# Designing a minibinder for a DUF4162 domain-containing protein

The surface covered here is a set of strands and flanking helices on a DUF4162 domain-containing protein from an unclassified Exiguobacterium. The structures and binding effects that follow are all model predictions, not experimental findings.

Target: MLFLDEPTTGLDPVSRIEIWNEVRRLNEEFGTTIFLTTQYLEEADELADRIAIINHGKIVSEGTAEALKRLVGGETIAMTFHSNQEAAAAAALFGHAATGQHVAFELVDHTLMEVVRQLDERSLQPERLTVKQPSLDDVFLKVTGESYEGGVPDVD

Starting 64-residue binder: SLSEPEELPFESREDAIEFGKENAKPNSIVVVINKDGSEVFAFDLGEGRLFVILDDKAFLFKEQ

Predicted complex (target, then binder):
């Protein structure tokens, strides 16, 4: 069993990735059980089978990265159409309402490709389409009510 | 997911750590996100169980 305390603190991005790859290699190829502490949410997202979040001396959340991200919700699709009428038609197709030319909803009952296919079948072509995935930053905010400020690679 | 943990009594933190080491499932990576000065150890016991030692207390989380 291997214990690693903040193993990438102070490293440049390339060296951090190299350490992550080596941690994965030890675990996957050699079967090493690893316990790791970090202040970097991305490090937990990249490496962990299980995550525990400590805030103010308490365990505020635990689970897999995927399970924790589900606390925030699923992926969200956001679209902008050429007209309010197209936006309203597109939103209604999936049981939602438009705000002007904008439609946004969580991908719960449909995959992204199912949404795109149904819109295309009805000749509803968005001018812009984005998909947002939950992050561990979103999880931290949800479970604590505080934005996470640790582990930012570049402060610029 | 947030679950209510069971607090498990141990006579010392060292005893709790030894329990975690003896019962940890192989081939697991547990990551603790910790910005505080708290001393923490965590062990994946398998079957959705996570054993966490935070300072002088030990907690067992179970997947529900």
């Amino acid at each position: 069993m291997l214990f690693l305390d903040e193993p990438t603190t102070g490293l440049d991005p390339v060296s951090r990735i190299e350490i992550w790859n080596e941690v994965r290699r030890l675990n996957e190829e050699f079967g090493t059980t690893i316990f790791l502490t970090t202040q970097y949410l991305e490090e937990a997202d990249e490496l962990a089978d299980r995550i525990a979040i400590i805030n103010h001396g308490k365990i505020v959340s635990e689970g897999t990265a995927e399970a924790l991200k589900r606390l925030v919700g699923g992926e969200t699709i956001a679209m902008t159409f050429h007209s309010n009428q197209e936006a309203a038609a597109a939103a209604a197709l999936f049981g939602h309402a438009a705000t002007g030319q904008h439609v946004a909803f969580e991908l719960v009952d449909h995959t992204l490709m199912e949404v795109v296919r149904q819109l295309d079948e009805r000749s509803l072509q968005p001018e812009r389409l984005t998909v947002k995935q939950p992050s561990l930053d979103d999880v931290f905010l949800k479970v604590t009510g505080e934005s996470y400020e640790g582990g930012v690679p570049d402060v610029d | 997911s947030l679950s209510e943990p069971e607090e498990l009594p141990f006579e010392s933190r060292e005893d709790a750590i030894e329990f975690g080491k003896e019962n940890a499932k192989p081939n697991s990576i547990v990551v603790v996100i910790n910005k505080d000065g708290s001393e923490v150890f965590a062990f994946d016991l398998g079957e959705g169980r996570l054993f966490v030692i935070l300072d002088d207390k030990a907690f067992l989380f179970k997947e529900q």

The binder's second strand, residues 29 to 34, lies between two target strands and hydrogen-bonds to both, around target I34 to T38 and R50 to I54. Other binder strands cover target F3 and I59. Residues below are the binder's unless marked as the target's, and each mutant is built on and compared with the best design so far.

## The central strand and its surroundings

Is K21→F/L50→F predicted to bind at least as well as the starting design? No, it falls short. The helix residue at 21 trades target F3 for M1, while F50 keeps target R50 and E62 and adds A52. V32 and L54 both lose target I54, so the rings may disturb nearby packing.

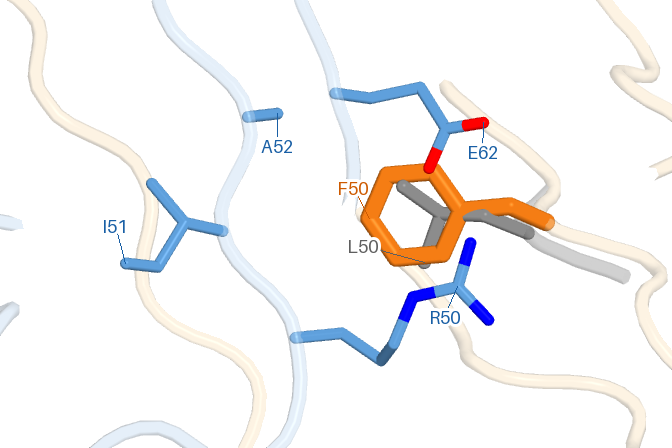
L50→F beside target R50, A52 and E62, with the old side chain gray, the new one orange and the target blue. Each close-up shows one of several predicted models, with close polar atoms joined by dashes; the description keeps to bonds found in a majority of the models.

Is L2→T/I33→M good or bad for predicted binding? Bad. T2 adds target V60, but M33 keeps only target L41 and A44, giving up I51, I53 and Y148. A backbone bond from N34 to target T38 also goes. Branched isoleucine may fill this hydrophobic pocket better than flexible methionine.

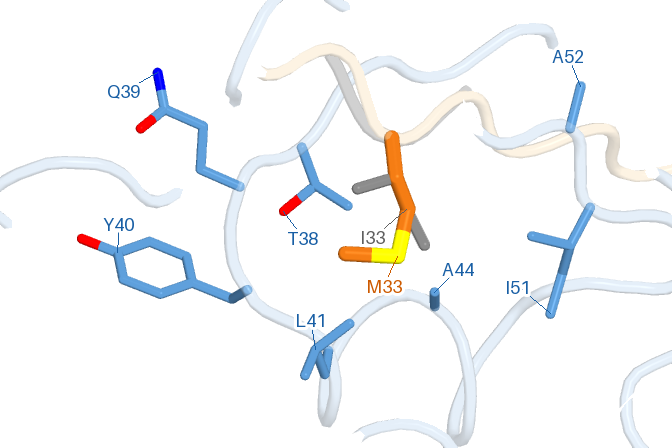
I33→M near target L41, A44 and I51.

Does V32→I/D36→V gain affinity in the model? No, affinity is about unchanged. The larger I32 adds target T37 and A52, while V36 loses the hydrogen bonds that aspartate makes to the backbone of target H56 and G57. The gain and loss may cancel.

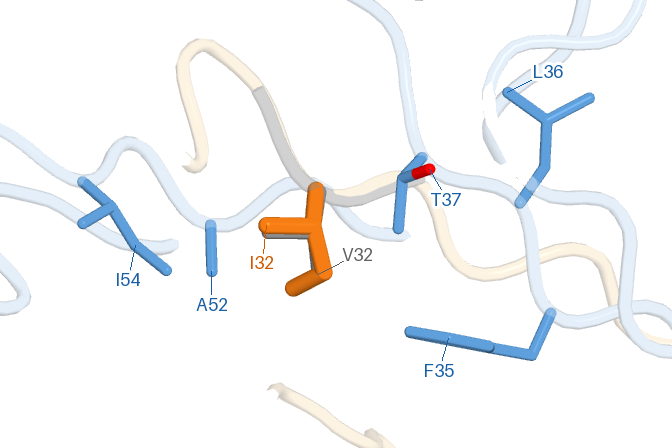
V32→I among target F35, T37, A52 and I54.

Is N34→D likely to strengthen binding? Yes, the prediction improves, and this mutant becomes the best design so far. Like asparagine, D34 bonds through its backbone to target T38 and rests against target I54, which gains V40 as a partner and loses L54. The mutation adds negative charge with little change in shape, but the contacts do not explain the benefit.

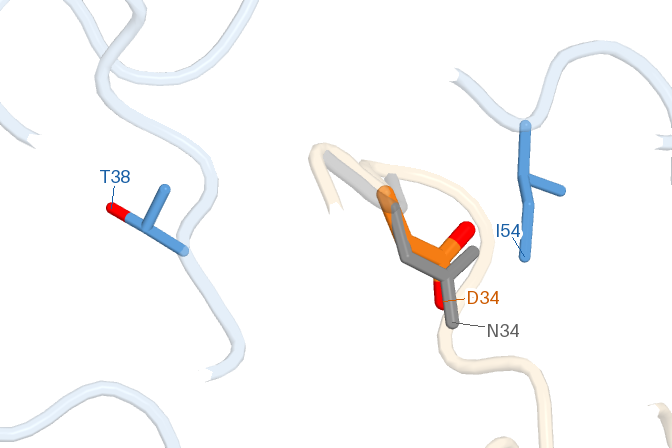
N34→D beside target T38 and I54.

Does I29→V/E39→I at least match that design in predicted binding? Yes, it surpasses it, and both mutations are carried forward. V29 loses target L47 but keeps target N27, I34 and A48, along with its backbone bonds. Loop position 39 has no lasting target contact either way, leaving the source of the gain unclear.

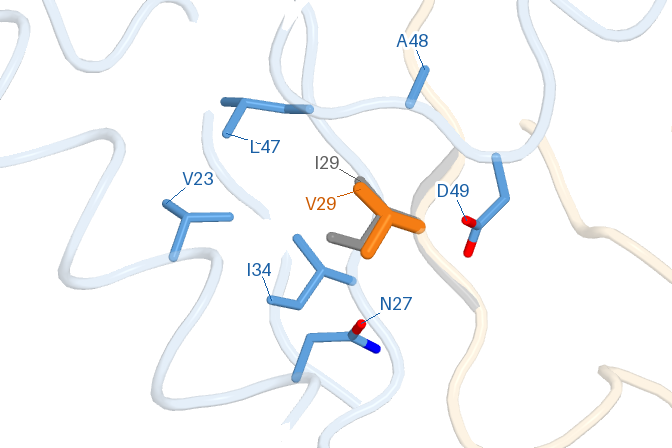
I29→V near target N27, I34, L47 and A48.

## The flanking loops and outer strands

Is N27→A good or bad for modelled binding? Very bad. N27 sits in the loop before the central strand, with backbone bonds to target N27 and T33. The mutant settles into a different pose, where A27 only grazes target I54, N55 and F140. Alanine can make the same backbone bonds, so the reason for the move is unclear.

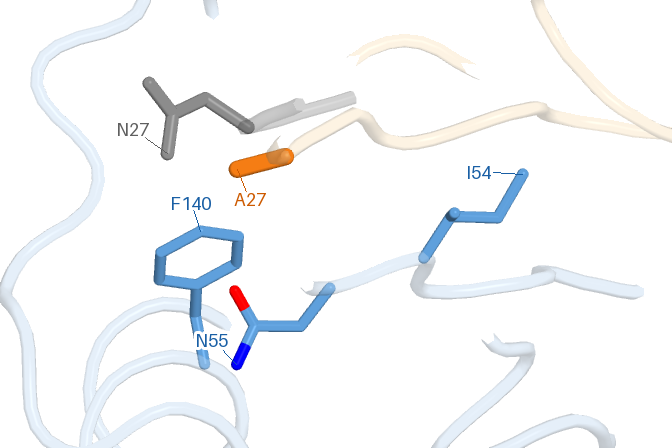
N27→A near target I54, N55 and F140, with the old binder laid onto the new pose.

Is A42→K/F43→M predicted to raise affinity? No, it reduces it sharply, and no reliable binding arrangement emerges. In the third strand, A42 normally lies against target F35, and F43 against target M1 and F3. A long, charged lysine and the loss of a ring may both suit this greasy patch poorly.

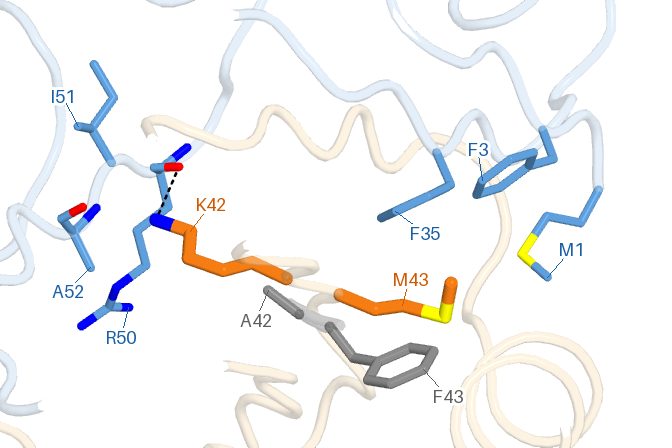
A42→K/F43→M with target M1, F3 and F35.

Is K35→F/F41→T/L54→F likely to strengthen binding? No, it is predicted to weaken it. F35 adds target L41 and F140 and a backbone bond to target I54. T41 still meets target F3, and F54 adds target I54 and G57. However, I33 loses target Y148, and the wider contacts evidently do not amount to a better fit.

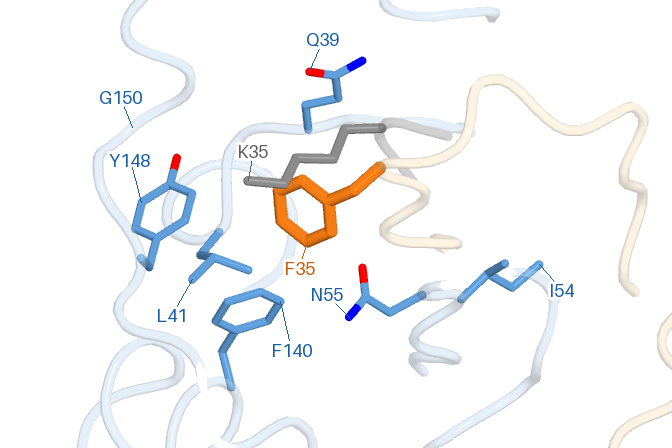
K35→F among target Q39, L41, F140 and Y148.

Is V29→M expected to hold its own against the best design so far? Yes, it roughly matches it, though valine stays. Methionine keeps the backbone bonds and reaches further, to target V23 and D49. This end of the strand seems to have room for a longer side chain without rewarding it.

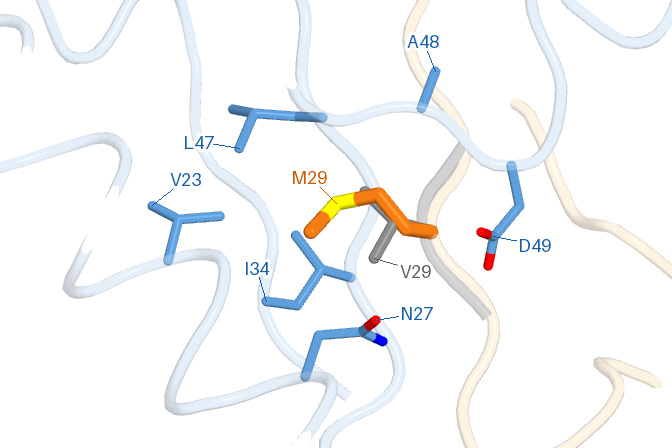
V29→M near target V23, N27, I34 and D49.

Is K25→E/L54→M good or bad for predicted binding? Very bad. Position 25 only brushes target T33 with either charge. M54, in the fourth strand, keeps target K58 and I59 and adds G57. Elsewhere, D44 forms a salt bridge with target R50, but L50 loses that arginine and F59 loses target I59, suggesting that the outer strands shift.

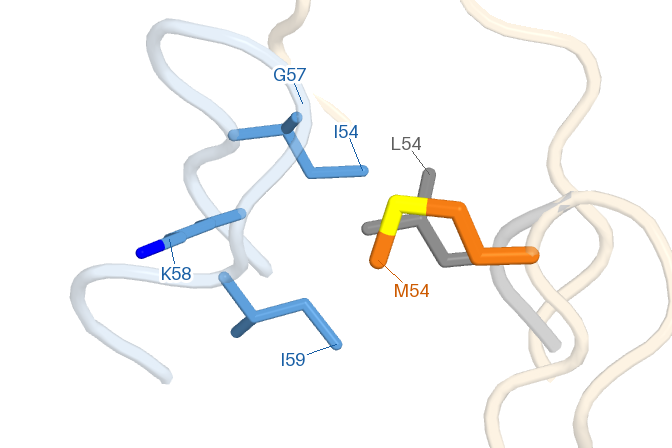
L54→M beside target G57, K58 and I59.

## Along the paired strands and across the sheet

Does V30→L/I33→A bring a computed gain in affinity? No, affinity falls. L30 adds target R50, but A33 keeps only its backbone bonds and loses all its side-chain packing. D36 also loses its bonds to target H56 and G57. New polar contacts with target R50 and Y148 apparently cannot offset these losses.

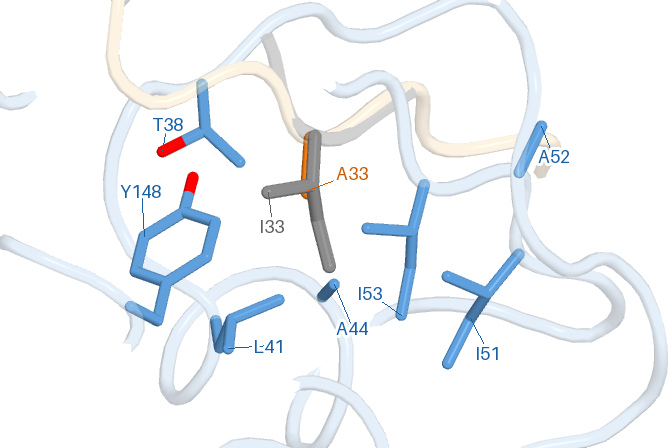
I33→A facing target L41, A44, I51, I53 and Y148.

Is L54→M alone likely to strengthen binding? No, predicted binding is far weaker. This time methionine meets target I54 and G57 and leaves K58 and I59. The D44 salt bridge appears again, as L50 loses target R50 and K35 loses target Q39. This mutation could therefore account for the earlier K25→E/L54→M result, perhaps because leucine's shape seats this strand better.

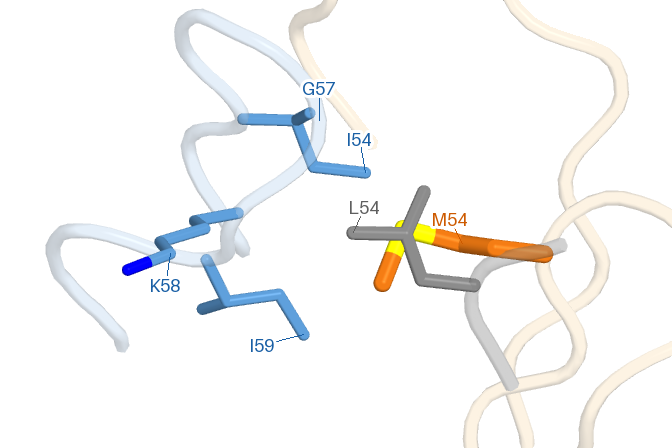
L54→M with target I54, G57, K58 and I59.

Does S28→G keep up with the best design so far in the model? No, it falls short. The backbone bond to target I34 survives, and the contacts offer no explanation. Glycine may make the entry to the central strand too flexible.

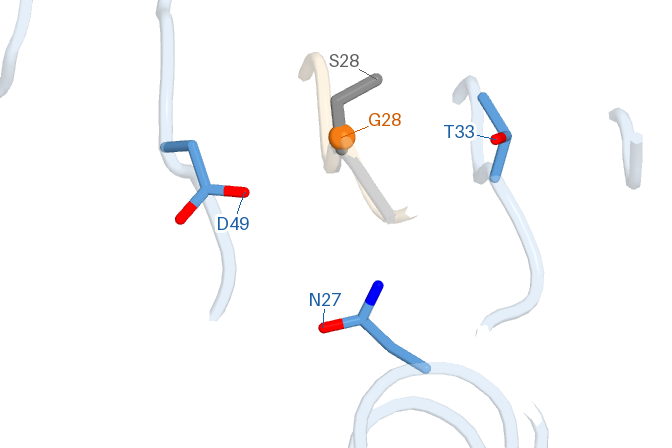
S28→G near target N27, T33 and D49.

Is V30→I/K35→I good or bad for computed binding? Very bad. I30 keeps target F35 and adds R50, while I35 loses target Q39 and I33 loses target Y148. These modest changes do not explain so large a drop, and neither mutation is tested alone.

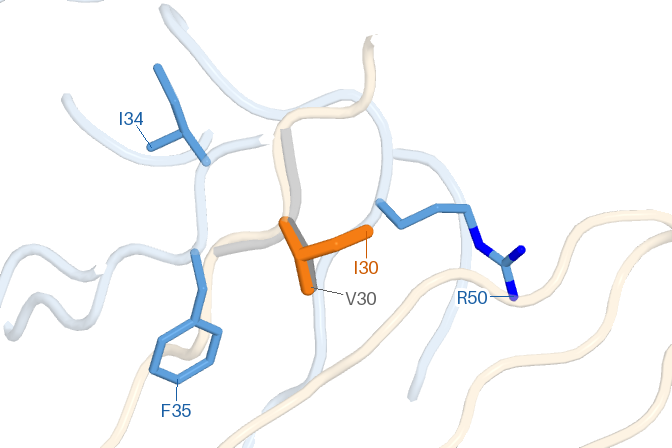
V30→I beside target I34, F35 and R50.

Is P5→Q/N27→A/F51→L predicted to increase affinity? Yes, affinity improves, and all three mutations are kept. Unlike in the single mutant, A27 stays in place, with backbone bonds to target N27 and T33 and contact with target G31. Positions 5 and 51 have no persistent target contact, though S3 gains a hydrogen bond to target E62. They may act through the binder's fold, but no one mutation can be credited.

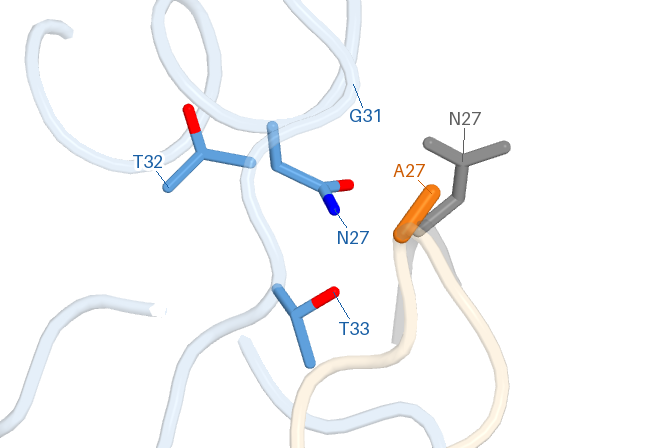
N27→A beside target N27, G31 and T33.

Is D34→A/R49→N likely to strengthen binding? No, the model expects it to weaken. A34 still touches target I54 but loses the backbone bond to target T38, while position 49 only skims target R50 before and after. V32, I33 and F41 each lose a hydrophobic partner too, so aspartate may help hold the strand in position.

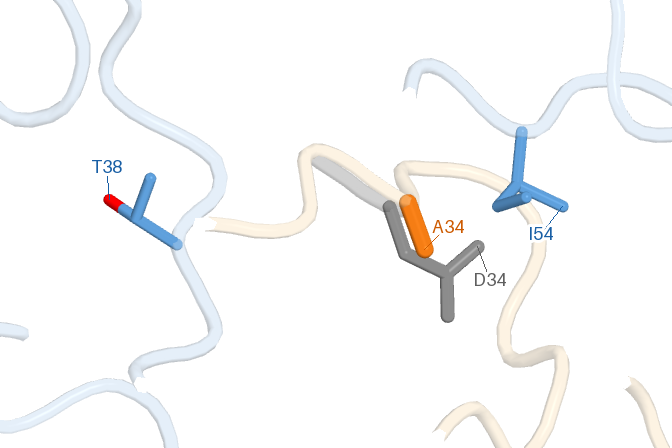
D34→A beside target T38 and I54.

## The interface as a whole

The best design overall carries P5→Q/N27→A/I29→V/N34→D/E39→I/F51→L. It is predicted to bind far better than the starting design, with a confidently modelled interface.

Final binder: SLSEQEELPFESREDAIEFGKENAKPASVVVVIDKDGSIVFAFDLGEGRLLVILDDKAFLFKEQ

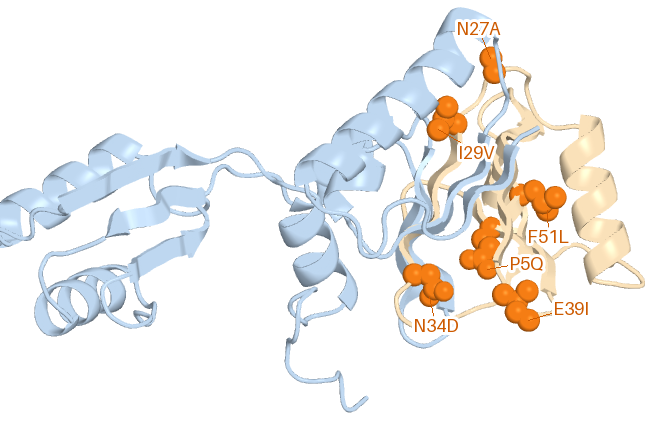
The final complex, with the target pale blue, the binder pale orange and the changed side chains as orange spheres.

The predictions favor a central strand bonded to the target on both sides, with valines at 29 to 32, isoleucine at 33 in the pocket around target L41 and I53, and aspartate at 34. Methionine at 29 is tolerated. Around this core they favor serine over glycine at 28, lysine at 35, small A42 and aromatic F43 on the target's F3 and F35 patch, and leucine at 54 against target I59.

The clearest things to avoid are methionine at 54 and alanine at 27 without its accompanying mutations. Mutants that replace I33, enlarge V30 or put lysine at 42 also fare worse, though each carries a second mutation. Extra contacts from bigger side chains bring no predicted gain here.